Nanobody variants against a thiol-disulfide isomerase or thioredoxin

The target was a thiol-disulfide isomerase or thioredoxin, possibly one domain of it: MQEISNEIYEKDRYLLYIYTPFCGTCSLARSMLDKIESVHQQDIFYEMNASINPTFMQDYKIESVPCLLIKENGEIKDKVYAFRSIGNIYSYLMEYKPELFAKS

The starting nanobody, numbered sequentially like the target, was: EVQLVESGGGLVQPGRSLTLSCAASGFTFSNSVMGWYRQAPGKQRELVAAIVLKSTYYADSVKGRFTISRDNAKNSIYLQMNSLRPEDTALYYCAARDLDTYRDYWGQGTQVTVSS

This is the structural model for those sequences.
């Protein structure tokens, strides 16, 4: 995953993993996202430390961590707080990043 | 042993319908990404439709004509193909990604030929 901060405001499309240090549930969520990137051999997600980005958390009304924030065509499409499973994350990828599935 | 067995292919006239079926065994079917791919002669294999949980995807060339569905009780997926065109002629493969192991599996394919 690629760490990001102020540059995220200029992007029209992303999947952003928002976390804090020493968050137990964040560790599990991160492991799911890391596994997906390993399988696809590419960076798919950005990551952001909420503790050092309070303005972003307020601007986008991020209620808790971990959060997967999904932006498409300049609009926030989803805020995922319950990661649940890799299958659930794949369901969001199928909707918002279908090119990951286009080649065998 | 993982098996994906396609059926329902055949020769049909343009404008007709077919239903493809794929029966799966040997992996956790409910925790998998399932899909239909096709390969026409001289062309690259392309994704036609995919399903994971309740989410579906369709290639632009088939959107509105094809429908993927999943039956976890029968470990099966289906592709309902309506308004078939000659350009839909291809070998259709069932494919799976097991989300427990991240292995990909492929069926042998079923031929669909759309010709007058």
């Amino acid at each position: 995953m690629q760490e990001i901060s102020n540059e995220i405001y200029e992007k029209d499309r992303y999947l952003l993993y928002i976390y804090t240090p020493f968050c137990g549930t964040c560790s599990l969520a991160r492991s799911m996202l890391d596994k997906i990137e390993s399988v696809h051999q590419q960076d798919i997600f950005y990551e952001m430390n909420a503790s050092i980005n309070p303005t972003f958390m307020q601007d986008y009304k991020i209620e808790s961590v971990p959060c997967l924030l999904i932006k498409e065509n300049g609009e926030i499409k989803d805020k995922v707080y319950a990661f649940r499973s890799i299958g659930n994350i794949y369901s969001y990828l199928m909707e918002y990043k279908p090119e990951l599935f286009a080649k065998s | 042993e993982v098996q994906l067995v396609e059926s329902g292919g055949g020769l049909v006239q343009p404008g007709r319908s077919l239903t493809l079926s794929c029966a799966a065994s040997g992996f956790t079917f409910s925790n998998s990404v399932m899909g239909w791919y096709r390969q026409a002669p001289g062309k690259q294999r392309e994704l036609v439709a995919a399903i994971v949980l309740k989410s579906t995807y369709y290639a632009d060339s088939v959107k509105g004509r094809f429908t993927i569905s999943r039956d976890n009780a029968k470990n099966s997926i289906y592709l309902q193909m309506n308004s078939l065109r000659p350009e839909d002629t291809a070998l259709y493969y069932c494919a799976a990604r097991d989300l427990d192991t991240y292995r990909d599996y492929w069926g042998q394919g079923t031929q669909v030929t759309v010709s007058s």

No design was made or assayed; all structures and binding outcomes are predictions.

The first variant combined Val33→Leu in CDR1, Ser55→Val in CDR2 and Tyr102→Phe in CDR3, and predicted binding was stronger. Phe102 kept the tyrosine's contacts with target helix residues Lys35, Val39 and Ile86 and added Tyr90; this largely nonpolar patch may have had little use for a hydroxyl. Val55 still touched target Ser91 but gave up a hydrogen bond to its backbone, while Leu33 kept target Phe101 and lost Tyr90. No single edit could be credited, and all three were carried forward as the parent.

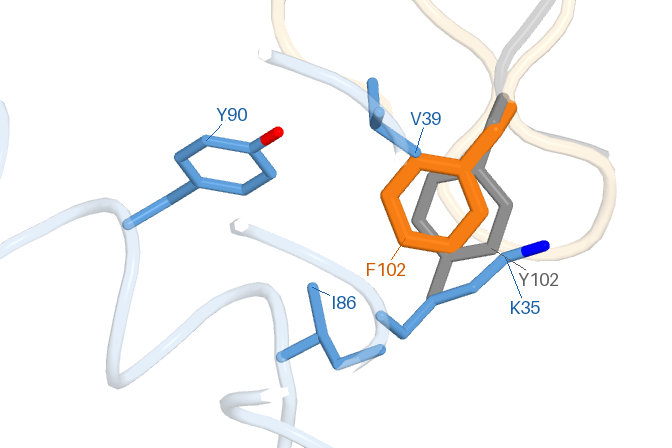
Tyr102→Phe beside target Lys35, Val39, Ile86 and Tyr90, with the old side chain gray, the new one orange and target residues blue. Here and below, any dashes link polar atoms that lie close in one sampled model; only those that persist from model to model count as bonds in the text.

Leu53→Tyr in CDR2 with Phe102→Met left predicted binding about the same. Tyr53 traded contact with target Asn88 for a hydrogen bond to Ser85. Met102 reached the same residues as phenylalanine, suggesting that a ring was not essential there. The parent was kept.

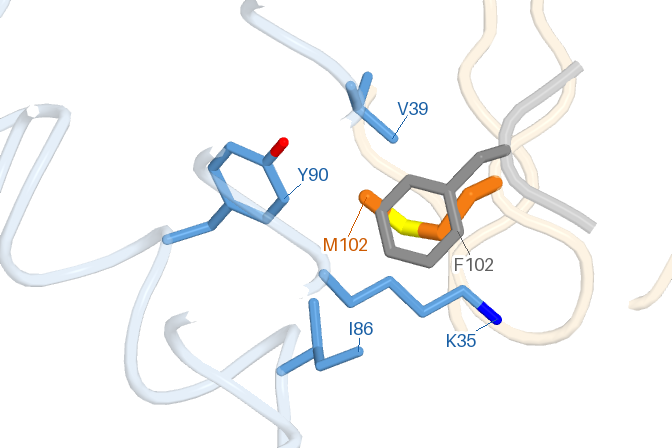
Phe102→Met beside target Lys35, Val39, Ile86 and Tyr90.

With Val52→Ala and Val55→Ser, both in CDR2, the nanobody was predicted to bind far worse. Val52 had rested against target Gly87, Tyr90, Ser91 and Met94, but alanine reached only the last two. Ser55 restored the hydrogen bond to the backbone of target Ser91, which apparently could not make up for the lost packing.

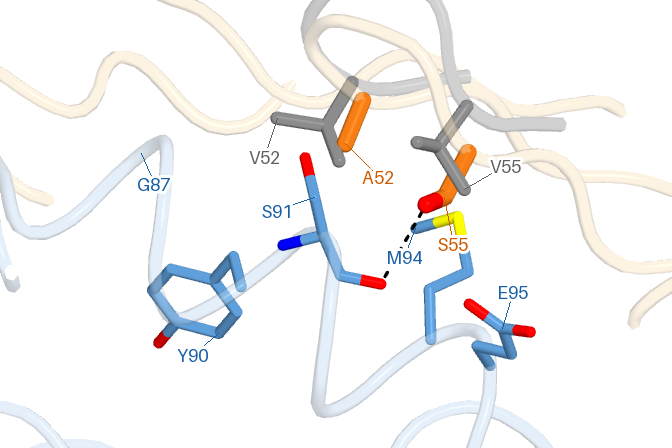
Val52→Ala and Val55→Ser with target Gly87, Tyr90, Ser91 and Met94.

Val55→Gln, Arg97→Ser and Phe102→Leu made the design far less likely to bind, by the model. In the parent, Arg97 of CDR3 hydrogen-bonded to target His40 and Tyr90, a reach probably beyond serine. The variant could not be placed reliably on the target, so its contacts were unknown.

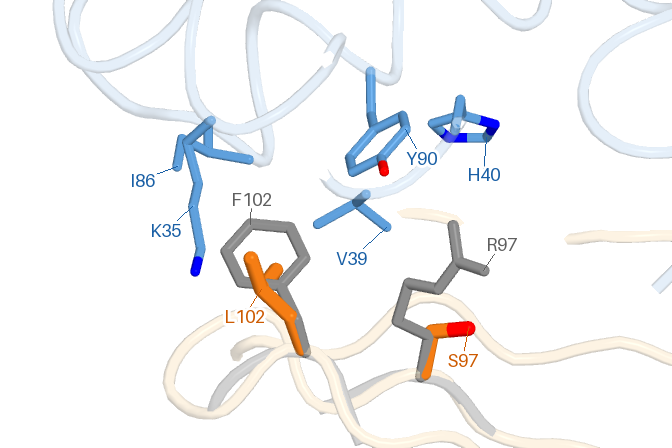
Phe102→Leu and Arg97→Ser overlaid on the parent's pose, near target Val39, His40, Ile86 and Tyr90.

Predicted binding was far weaker after the CDR3 edits Arg97→Asp and Leu99→Tyr. Leu99 had leaned on target Tyr90, but no dependable structure showed where its replacement went. Aspartate is short, negative and unable to donate arginine's hydrogen bonds, which plausibly contributed.

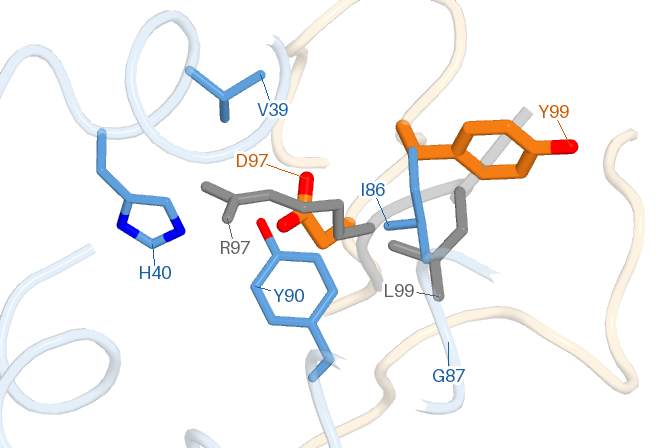
Leu99→Tyr and Arg97→Asp overlaid on the parent's pose, near target His40, Ile86 and Tyr90.

The variant carrying Val55→Leu and Arg97→Lys was predicted to bind much worse. Leu55 kept the contact with target Ser91, whereas Lys97 lost the hydrogen bonds to target His40 and Tyr90 and only grazed the surface. Binder Val52 also slipped off target Tyr90. Positive charge alone seemed a poor substitute for arginine's broad guanidinium group, though the edit was not isolated.

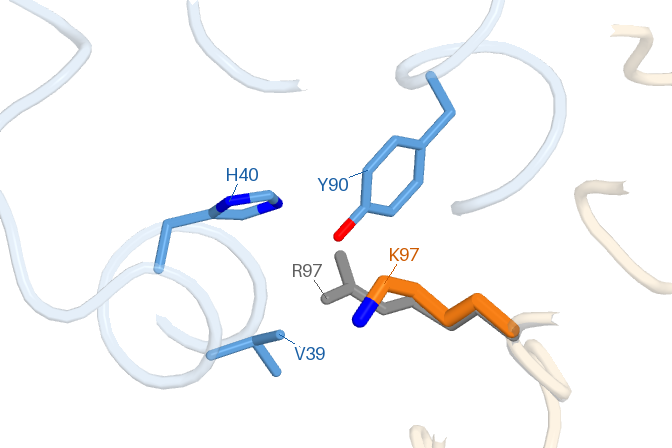
Arg97→Lys beside target Val39, His40 and Tyr90.

Pairing Tyr57→Asn in CDR2 with Leu99→Tyr gave much weaker predicted binding. Tyr57 had spanned target Met94 and Pro98, and the smaller, polar asparagine kept only Met94. Tyr99 added target Ile86 and Gly87, but binder Leu53 lost target Gly87 and binder Phe102 lost target Tyr90, so the new ring may have displaced its neighbors.

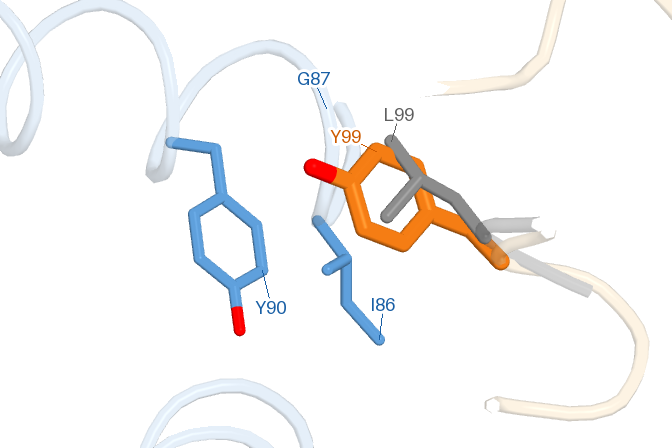
Leu99→Tyr beside target Ile86, Gly87 and Tyr90.

A variant with Val55→Arg, Leu99→Phe and Phe102→Met was about as likely to bind as the parent, by the model. Arg55 formed a salt bridge with target Glu95, Phe99 added target Ile86 and Gly87, and Met102 lacked the contact with target Lys35. The changes may have offset one another or simply mattered little, and none was carried forward.

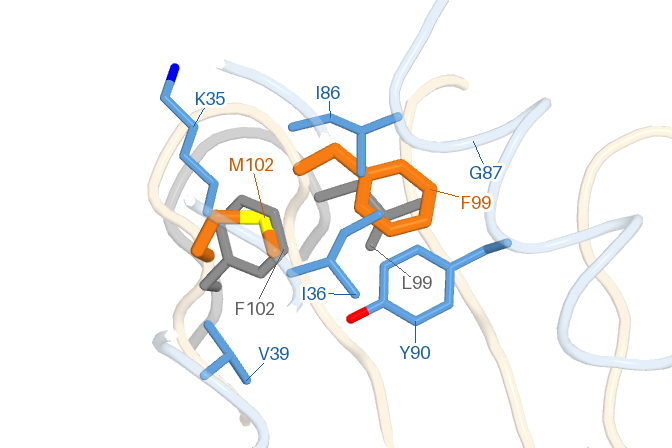
Phe102→Met and Leu99→Phe with target Lys35, Val39, Ile86, Gly87 and Tyr90.

Ala50→Asp and Val52→Trp in CDR2 made predicted binding far weaker. Ala50 had only brushed target Met94, while Val52 lay close against the helix bearing it. The model found no trustworthy arrangement, so a charge beside nonpolar surface and an oversized ring remained only possible causes.

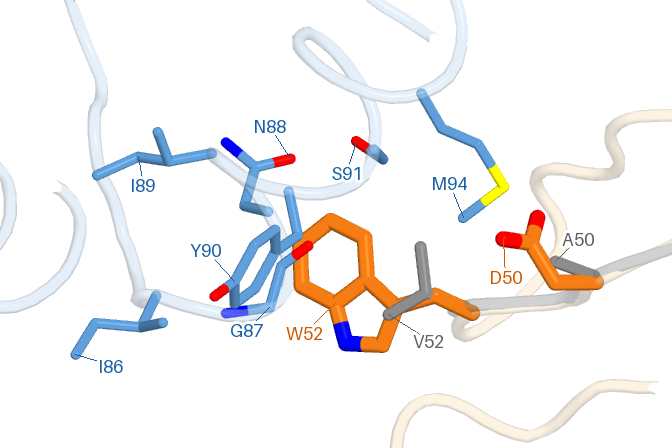
Val52→Trp and Ala50→Asp overlaid on the parent's pose, near target Gly87, Tyr90, Ser91 and Met94.

With Val52→Phe and Leu99→Val, the design was predicted to bind worse. Phe52 kept all of valine's partners, and Val99 added target Ile86. However, binder Leu53 came away from target Gly87 and Asn88, and binder Tyr57 from target Met94, as though the larger side chain had propped CDR2 off the helix.

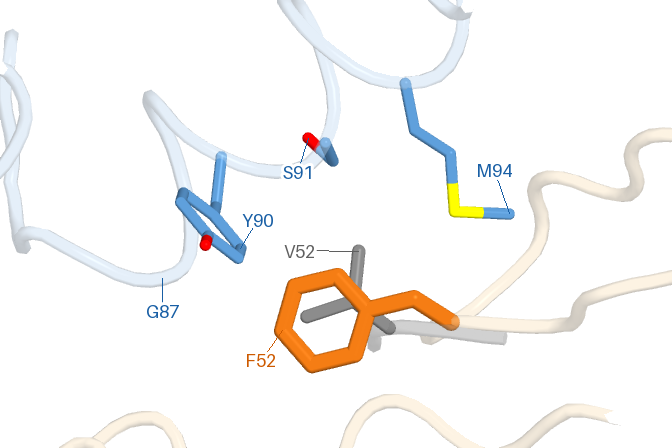
Val52→Phe beside target Gly87, Tyr90, Ser91 and Met94.

Tyr57→Phe, Arg97→Ser and Leu99→Val together left the nanobody much less likely to bind, by the model. Its position on the target was uncertain. Phenylalanine retained the ring that had covered target Met94 and Pro98, and Val99 had already appeared in a milder loss, so the removal of Arg97 was the likeliest cause.

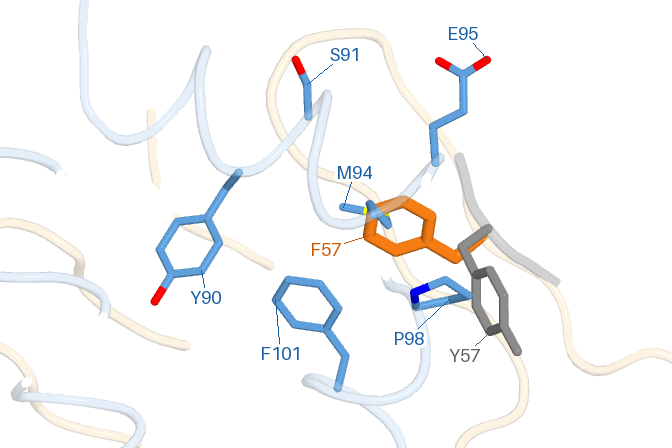
Tyr57→Phe overlaid on the parent's pose, near target Met94, Glu95, Pro98 and Phe101.

The combination of Val55→Trp, Leu99→Tyr and Phe102→Tyr was predicted to bind far worse. It enlarged the side chains facing target Ser91 and Tyr90 and returned a hydroxyl to the patch around target Val39. Crowding was plausible, but there were no reliable contacts to confirm it.

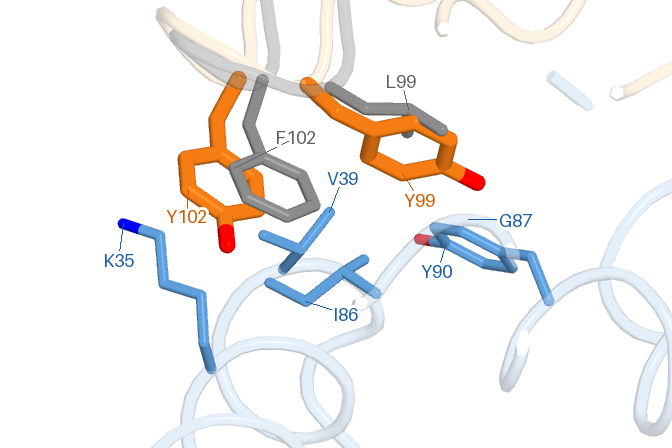
Phe102→Tyr and Leu99→Tyr overlaid on the parent's pose, near target Lys35, Val39, Ile86 and Tyr90.

For the CDR2 edits Val52→Tyr, Leu53→Ser and Thr56→Tyr, predicted binding was much weaker. Tyr52 touched only target Gly87, losing Tyr90, Ser91 and Met94. Ser53 gave up leucine's hold on target Gly87 and Asn88, and Tyr56 found no lasting partner where threonine had skimmed target Met94. Much of the loop's packing was gone, which probably explained the result.

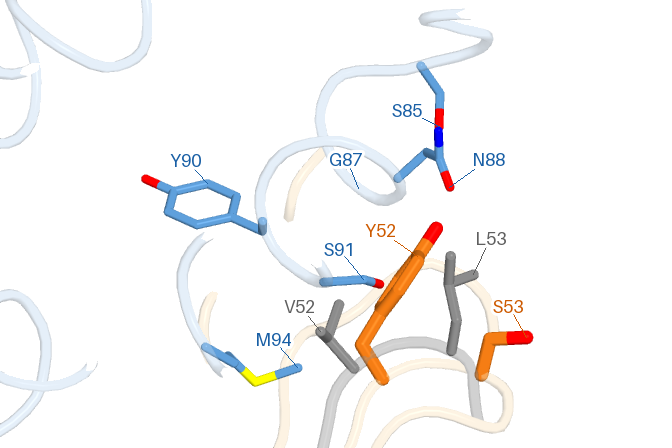
Val52→Tyr and Leu53→Ser with target Gly87, Asn88, Tyr90, Ser91 and Met94.

Ala50→Ile with Phe102→Pro made binding far less likely, by the model, and no credible complex emerged. Proline constrains the backbone and could hardly have covered target Lys35, Val39, Ile86 and Tyr90 as phenylalanine had. The effect of Ile50 could not be separated.

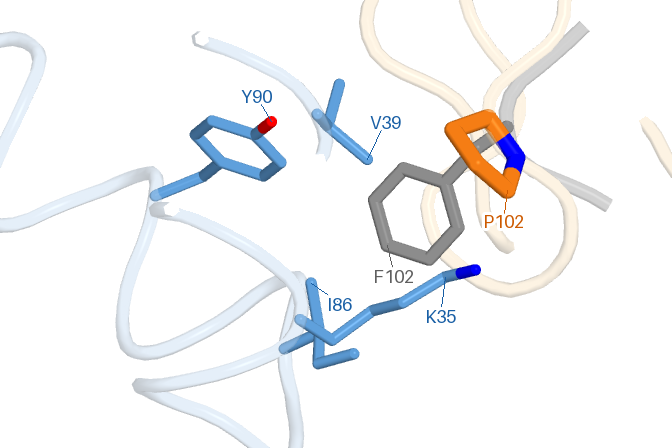
Phe102→Pro overlaid on the parent's pose, near target Lys35, Val39, Ile86 and Tyr90.

Ala50→Val with Phe102→Met made predicted binding far stronger. Where alanine had scarcely reached target Met94, Val50 packed against target Phe101. The flexible Met102 kept target Lys35, Val39 and Ile86 and exchanged Tyr90 for Ile36. Binder Arg97 also gained target Val39, and binder Leu99 gained target Ile86. Met102 had previously appeared in variants with no net change, which suggested a role for Val50 or for the pairing, though neither edit was tried alone. This variant became the parent.

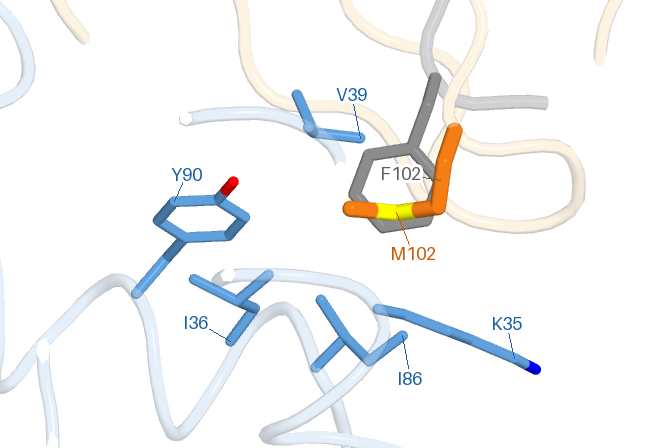
Phe102→Met beside target Lys35, Ile36, Val39, Ile86 and Tyr90.

Against that parent, a variant with Ile51→Gly, Leu53→Pro and Arg97→Asn was predicted to bind far worse. The model could not settle on its placement. Ile51 had hardly met the target, but glycine and proline could have distorted CDR2, and asparagine was probably too short to replace arginine against target Val39, His40 and Tyr90.

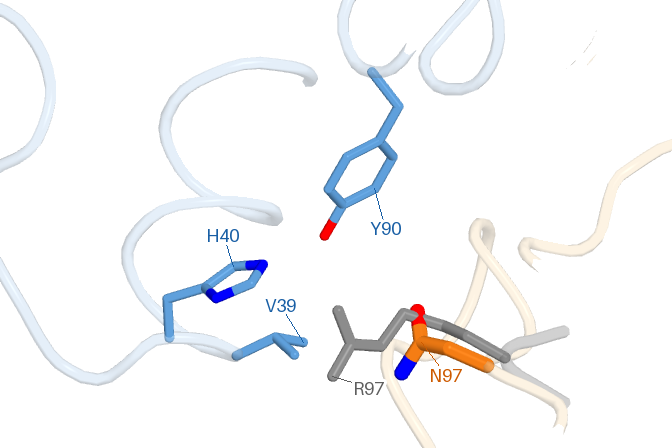
Arg97→Asn overlaid on the parent's pose, near target Val39, His40 and Tyr90.

The best design carried Val33→Leu, Ala50→Val, Ser55→Val and Tyr102→Met relative to the start. It was predicted to bind far better than the starting nanobody, with a confidently modelled interface. Its sequence was: EVQLVESGGGLVQPGRSLTLSCAASGFTFSNSLMGWYRQAPGKQRELVAVIVLKVTYYADSVKGRFTISRDNAKNSIYLQMNSLRPEDTALYYCAARDLDTMRDYWGQGTQVTVSS

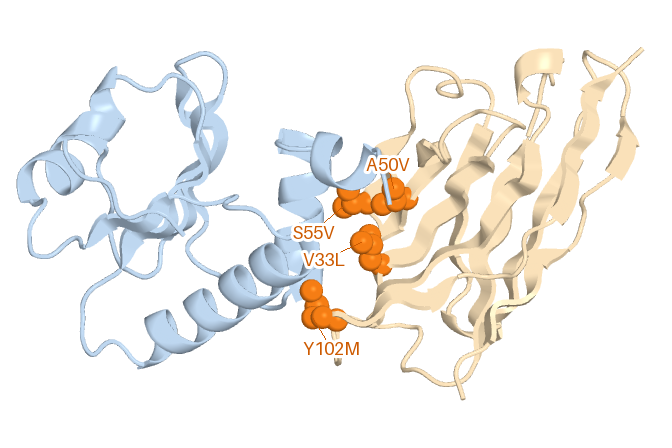
The final complex, with the target pale blue, the binder pale orange and side chains that differ from the start as orange spheres.

Against this target, the predictions favored moderately sized nonpolar side chains on the helices, together with an arginine at binder position 97 hydrogen-bonded to target His40 and Tyr90. Every variant that replaced this arginine, even with lysine, was predicted to bind far worse, although each carried other edits. Elsewhere in CDR3, the favored design placed Leu99 on target Ile86 and Tyr90, and Met102 on target Lys35, Ile36, Val39 and Ile86. Phenylalanine appeared tolerable at both positions.

In CDR2, the predictions favored a compact Val52 against the target helix from Gly87 to Met94, Val50 on target Phe101, and the ring of Tyr57 across target Met94 and Pro98. Binder Leu33 also covered target Tyr90 and Phe101, while binder positions 53 and 55 seemed more permissive. Framework residues Tyr37, Leu47 and Trp106 engaged target Phe101, Ala102 and Ser104 but were never varied. The choices to avoid, all inferred from combined edits, were shrinking binder position 52 or making it aromatic, aspartate at 50, asparagine at 57, tyrosine at 99, and proline at 53 or 102.